# Nanobody variants against phosphoheptose isomerase from Bacteroidota

Target sequence: MEGYKERLEALIQSKERLYRHLLSQENVNVFESAKDLVVQGLLNGQRVFFCGNGGSFAQAQHLAAELSGRFYMDRPPLAAICLGSSGSMFSAVSNDFGYEEAFAREIQALAQPMDILVVLTTSGLSPNILRAVKMAGEFGMQTLALTSKRATDLLRVAEVAYAVDSEDVARIQEMHLFFGHLLCAQVEAEIFAEPSEDVHGE

Starting nanobody, numbered sequentially along the chain: QVQLQESGGGLVQPGGSLRLSCAASGTDEVLKLVGWYRQAPGKERELVASINSRGATRYAESVEGRFTISRDNVKNTLYLQMNSLKPEDTAMYYCRDFKYNSWGQGTQVTVSS

All structures and effects described here are predictions from a structural model, unverified by experiment.

## Variant 1

Q: Weaker or stronger: the binder with F98->Y in CDR3?

A: Stronger, by prediction. F98 packs against target D36 and hydrogen-bonds through its backbone to target S33. Y98 keeps that bond, shifts its packing to S33 and adds a hydrogen bond to target Q40, as does binder Y37. The new hydroxyl probably helps by giving the Q40 amide a polar partner. Y98 enters the working design.

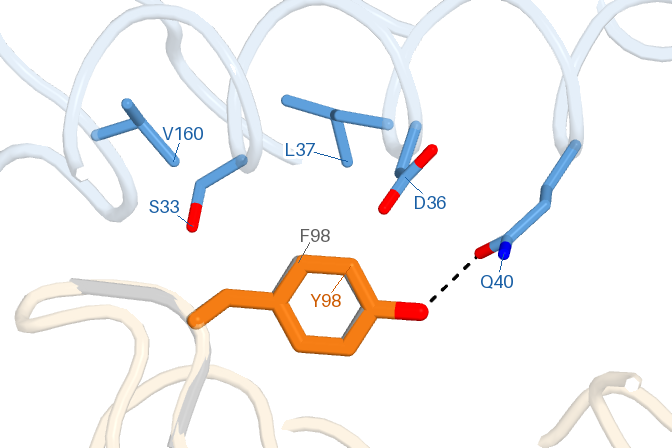
F98->Y near target S33, D36, L37 and Q40, with the old side chain gray, the new one orange and target residues blue. Each close-up shows one of several predicted models, with close polar atoms joined by dashes; a bond that most other predictions lack is treated as absent in the text.

## Variant 2

Q: Does Y100->N in CDR3 tend to improve or spoil binding?

A: It tends to spoil predicted binding. Y100 only grazes target N29. N100 forms a backbone hydrogen bond to that residue, and binder K99 gains one to the backbone of target A158. These gains do not explain the decline; perhaps the aromatic ring supports the loop's shape. Y100 stays.

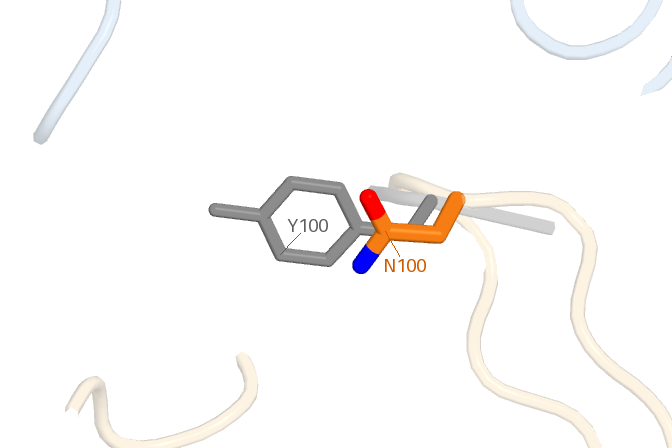
Y100->N, with no target residue close enough to be drawn.

## Variant 3

Q: Would N101->L in CDR3 be a step backward?

A: Yes, predicted binding worsens sharply. N101 rests against target N29 and hydrogen-bonds to it, whereas the leucine variant cannot be placed reliably on the target. Leucine is similar in size but has no amide, so losing the polar pairing is a plausible cause. N101 stays.

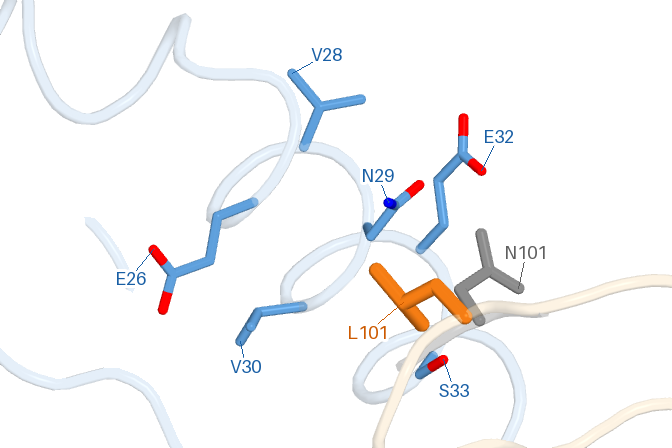
N101->L overlaid on the earlier pose, near target N29, V30, E32 and S33.

## Variant 4

Q: Do K32->L in CDR1, A56->F in CDR2 and R96->G in CDR3 together impair binding?

A: Yes, modelled binding is severely impaired. In the working design, K32 lies against target V157 and E159, A56 touches target M114, and R96 forms a salt bridge with target D36. The variant, which removes positive charges near acidic residues and adds a bulky ring, has no dependable pose. No single mutation can be blamed, and none is kept.

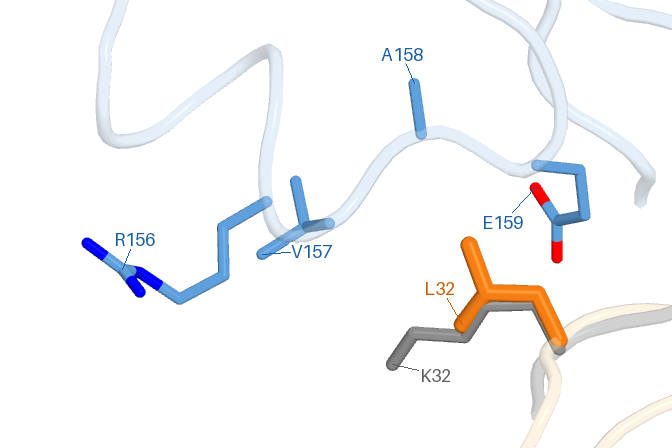
K32->L overlaid on the earlier pose, near target R156, V157, A158 and E159.

## Variant 5

Q: True or false: R96->A alone would cost the binder some of its binding.

A: True, much of the predicted binding is lost. Alanine can replace neither the arginine's packing against target D36 nor its salt bridge, and the binder's position becomes uncertain. This suggests that the charge pair on the target helix is an anchor. Losing R96 may also have been enough to undo variant 4. The arginine stays.

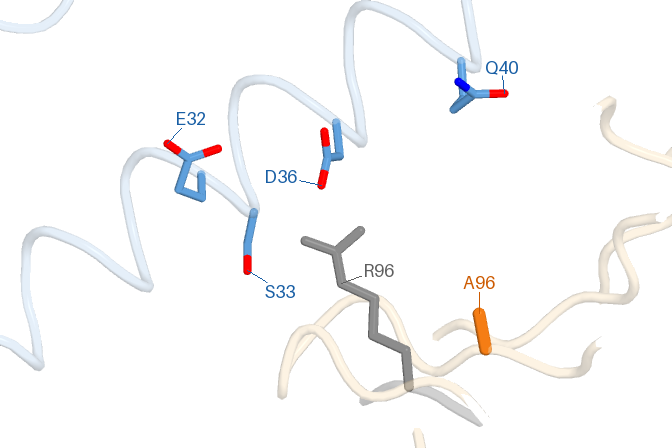
R96->A near target E32, S33, D36 and Q40.

## Variant 6

Q: How do R54->K and R58->E in CDR2, with Y98->N in CDR3, change binding?

A: They badly erode predicted binding. R54 packs against target G140, while R58 lies along target Q40, N44 and M114 and hydrogen-bonds to Q46. Y98 engages target S33 and Q40. No convincing arrangement emerges for the variant. The charge reversal at 58 or the smaller side chain at 98 could be responsible, but their effects are not separated. All three mutations are dropped.

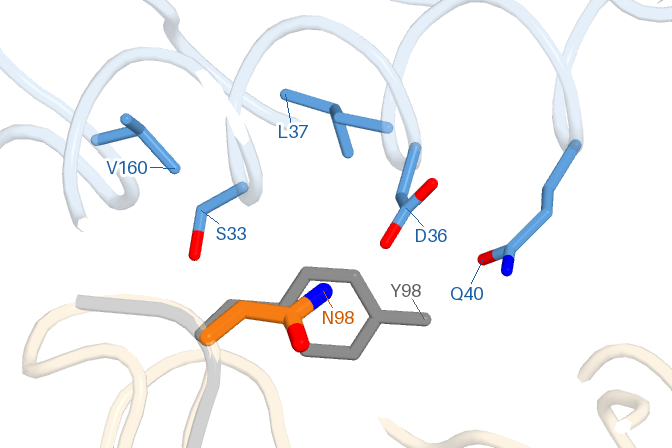
Y98->N overlaid on the earlier pose, near target S33, D36, L37 and Q40.

## Variant 7

Q: Weaker or stronger: the binder with R58->M alone?

A: Stronger, according to the model. Methionine gives up the arginine's hydrogen bond to target Q46 and its contact with Q40, but still packs against target N44 and M114. A flexible, uncharged chain probably suits the nonpolar M114 and avoids the cost of partly burying a charge. M58 joins Y98 in the working design.

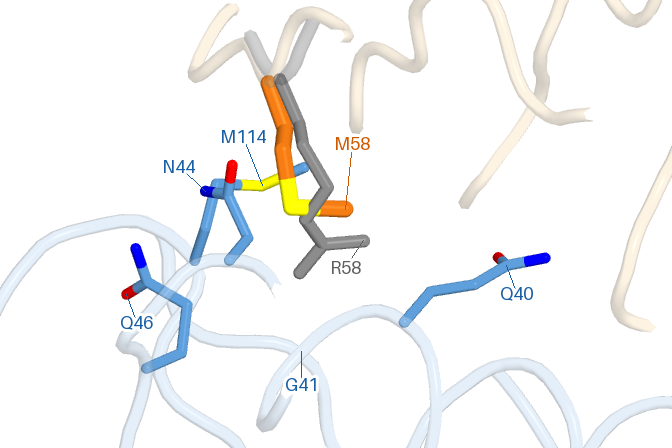
R58->M near target Q40, G41, N44, Q46 and M114.

## Variant 8

Q: Does N101->H tend to improve or spoil binding?

A: It tends to spoil predicted binding, and by a lot. Histidine packs against target N29 and V30 and hydrogen-bonds to S33, but loses the asparagine's bond to N29. Elsewhere, binder N52 gains contact with target M114, binder R96 with target S33, and binder K99 with target R156, while binder L33 leaves target E159. The added contacts apparently cannot make up for the original pairing and fit. N101 stays.

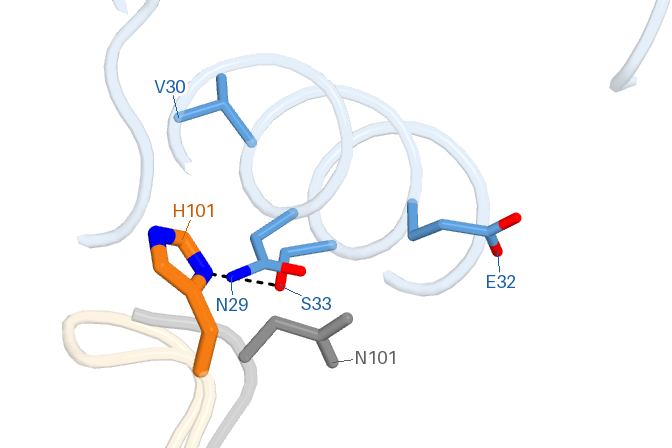
N101->H near target N29, V30, E32 and S33.

## Variant 9

Q: Would N101->I be a step backward?

A: Yes, expected binding falls steeply. Isoleucine's branched hydrocarbon side chain cannot hydrogen-bond to target N29, and the model finds no reliable placement for the binder. Together with leucine and histidine, this suggests that the site needs the particular shape and polarity of asparagine. The working design is unchanged.

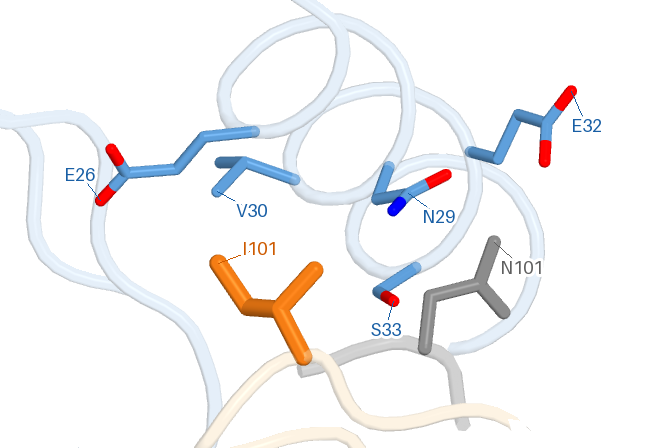
N101->I near target N29, V30, E32 and S33.

## Variant 10

Q: Do G55->D in CDR2, with Y98->F and K99->R in CDR3, impair binding?

A: Yes, predicted binding is heavily impaired. Position 55 has no lasting target contact as either residue. F98 keeps the backbone bond to target S33 and returns to packing against D36, but loses the hydrogen bond to Q40. K99 bonds to the backbone of target L155 and R156, whereas R99 bonds to that of L155 and A158.

Undoing variant 1 probably contributes, and replacing glycine may strain CDR2, but the contacts alone do not explain so large a drop. None of the mutations is kept.

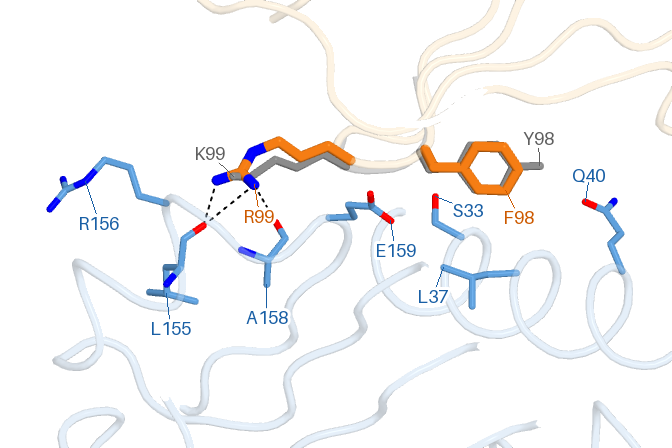
Y98->F and K99->R near target S33, Q40, L155, R156 and A158.

## Variant 11

Q: True or false: K32->R in CDR1, with T57->H and Y59->P in CDR2, would cost the binder some of its binding.

A: True, the computed loss is large. R32 keeps the lysine's packing against target V157 and E159, adding a hydrogen bond to the V157 backbone and a salt bridge with E159. Positions 57 and 59 only brush target M114 and N44, respectively, before and after. These contacts do not account for the loss. Proline may distort the binder's backbone, though it is not tested alone. The set is discarded.

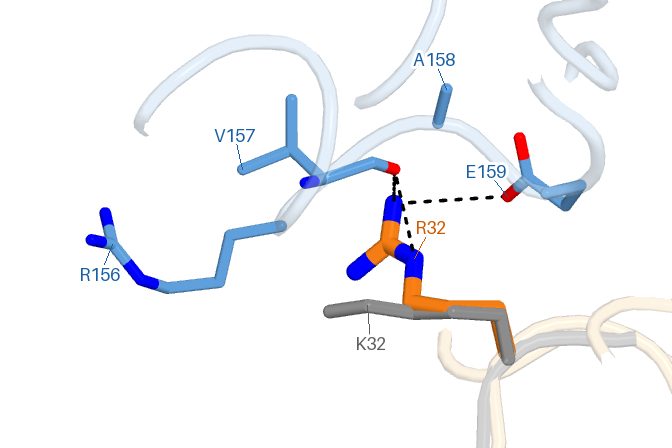
K32->R near target R156, V157, A158 and E159.

## Variant 12

Q: How do E29->L in CDR1, R54->N in CDR2 and Y98->M in CDR3 change binding?

A: They boost predicted binding. Binder E29 only skims target R156, and L29 makes no persistent contact. R54 lies against target G137, E138 and G140, while N54 touches just G140. M98 gives up the tyrosine's hydrogen bond to target Q40, keeps the backbone bond to S33, and packs along S33, D36 and L37.

Binder L33 now reaches target L37 too, and binder M58 reaches target G41. Binder K99 switches a hydrogen bond from the backbone of target R156 to that of A158. Better nonpolar packing around L37 is a plausible explanation, but the credit belongs to the set. All three mutations join M58 in the working design.

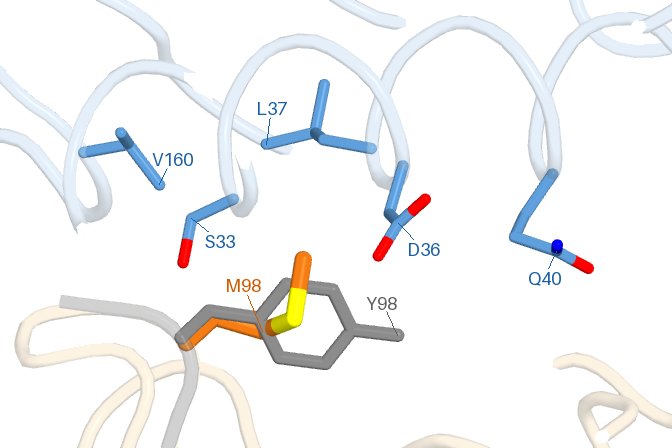
Y98->M near target S33, D36, L37 and Q40.

## Variant 13

Q: Weaker or stronger: the binder with L33->G in CDR1 and A56->I and T57->S in CDR2?

A: Far weaker, by prediction. L33 packs against target L37, Q142 and E159, A56 sits against target M114 and G140, and T57 lightly touches M114. The variant's pose is uncertain. Glycine could leave a cavity and isoleucine could crowd a close contact, though neither effect is isolated. The working design stands.

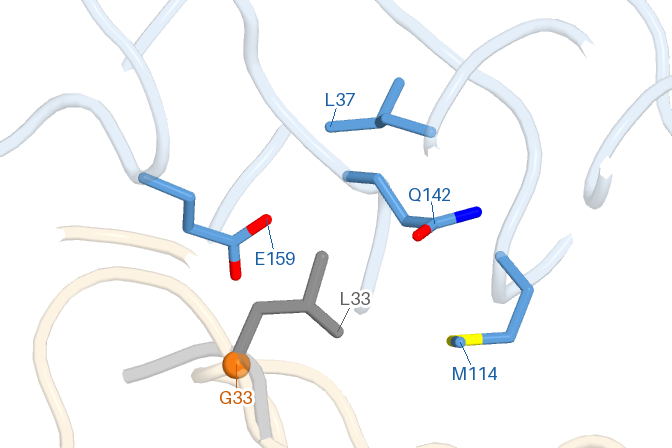
L33->G overlaid on the earlier pose, near target L37, M114, Q142 and E159.

## Variant 14

Q: Do N52->R and Y59->I in CDR2, with N101->T in CDR3, tend to improve or spoil binding?

A: They tend to spoil modelled binding severely. N52 hydrogen-bonds to the backbone of target G140 and N101 to target N29, while Y59 is only in glancing contact with target N44. The variant yields no trustworthy complex. Arginine may be too long and threonine too short to reproduce the asparagines' bonds, but their shares are unknown. Nothing is carried forward.

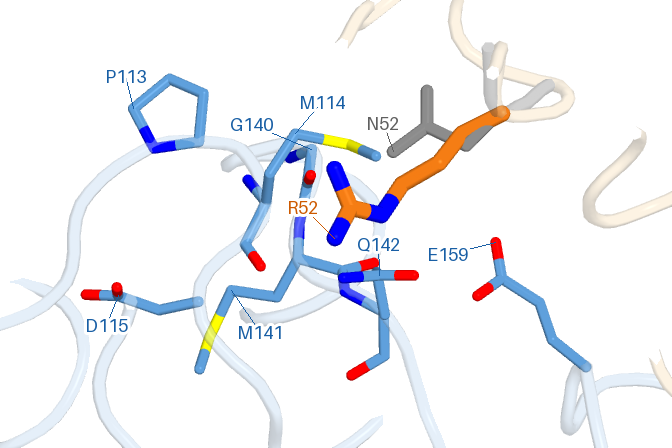
N52->R overlaid on the earlier pose, near target M114, G140, M141 and Q142.

## Variant 15

Q: Would S53->K, N54->R and M58->K, all in CDR2, be a step backward?

A: Yes, predicted binding worsens greatly. S53 hardly reaches target E159, N54 rests on target G140, and M58 packs against target Q40, G41, N44 and M114. The variant does not settle into a clear pose. Earlier working designs accommodate arginine at 54, so the lysines, or the combined positive charge in one loop, are likelier causes. All three mutations are dropped.

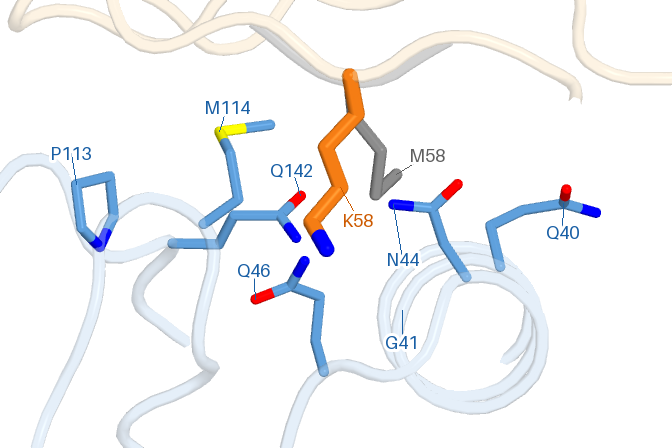
M58->K overlaid on the earlier pose, near target Q40, G41, N44 and M114.

## Variant 16

Q: Does N52->Y alone impair binding?

A: Yes, expected binding is greatly impaired. The compact asparagine hydrogen-bonds to the backbone of target G140; with tyrosine, the binder cannot be positioned with confidence. A long side chain probably cannot fit this close to the target loop, which would also agree with the arginine in variant 14. N52 stays.

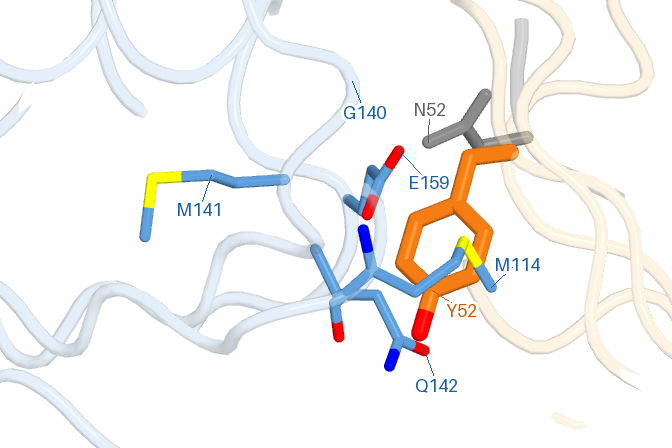
N52->Y overlaid on the earlier pose, near target M114, G140, M141 and Q142.

## Variant 17

Q: True or false: N101->Y would cost the binder some of its binding.

A: True, predicted binding drops sharply. Asparagine packs against target N29 and hydrogen-bonds to it, but the tyrosine variant has no reliable pose. Its hydroxyl sits at the end of a large ring, probably too far out to take the amide's place. N101 stays.

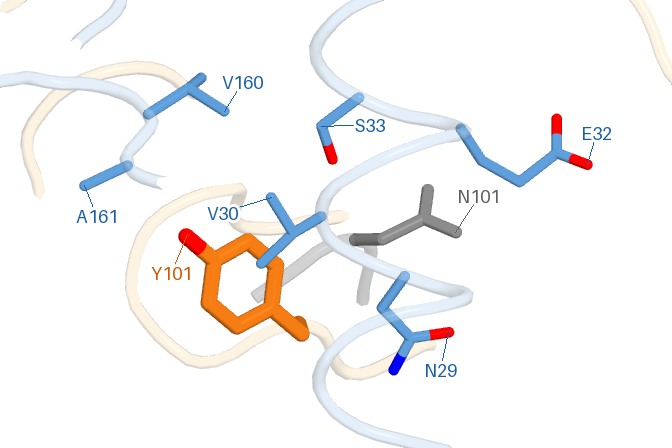
N101->Y near target N29, V30, E32 and S33.

## What this target wants from a binder

The best design is variant 12, which differs from the start by E29->L, R54->N, R58->M and F98->M. Its modelled interface is confident, and it is predicted to bind far better than the starting nanobody.

Final sequence: QVQLQESGGGLVQPGGSLRLSCAASGTDLVLKLVGWYRQAPGKERELVASINSNGATMYAESVEGRFTISRDNVKNTLYLQMNSLKPEDTAMYYCRDMKYNSWGQGTQVTVSS

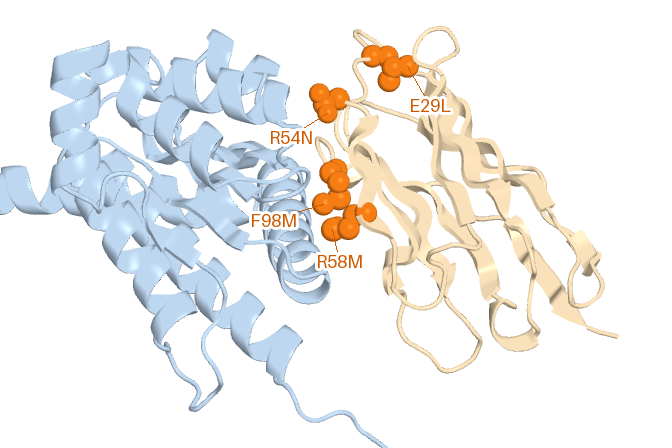
The final complex, with the target pale blue, the binder pale orange and side chains that differ from the start as orange spheres.

The predictions most clearly favor keeping three polar anchors on the binder: R96 for the salt bridge with target D36, N101 for the hydrogen bond to target N29, and N52 for the bond to the backbone of target G140. Each suffers badly under single mutation.

They also favor uncharged packing along the target helix. Methionine at binder 58 outperforms arginine beside target N44 and M114. At binder 98, tyrosine outperforms phenylalanine, while methionine, reaching target L37, appears in the best design, although its own contribution is not isolated.

Other binder residues complete the modelled interface, with less direct evidence for their identities. K32 lies against target V157 and E159, L33 against target L37, Q142 and E159, and framework L47 against target Q40. The small N54 and A56 sit against target G140, and K99 bonds to the backbone of target L155 and A158.

The predictions argue against shortening R96, enlarging N52, replacing N101 and exchanging Y100 for asparagine. More tentatively, they disfavor bulk at 56, glycine at 33, proline at 59 and charge at 58. Extra hydrogen bonds or salt bridges are no guarantee of better predicted binding, since several variants gain them and still fare worse.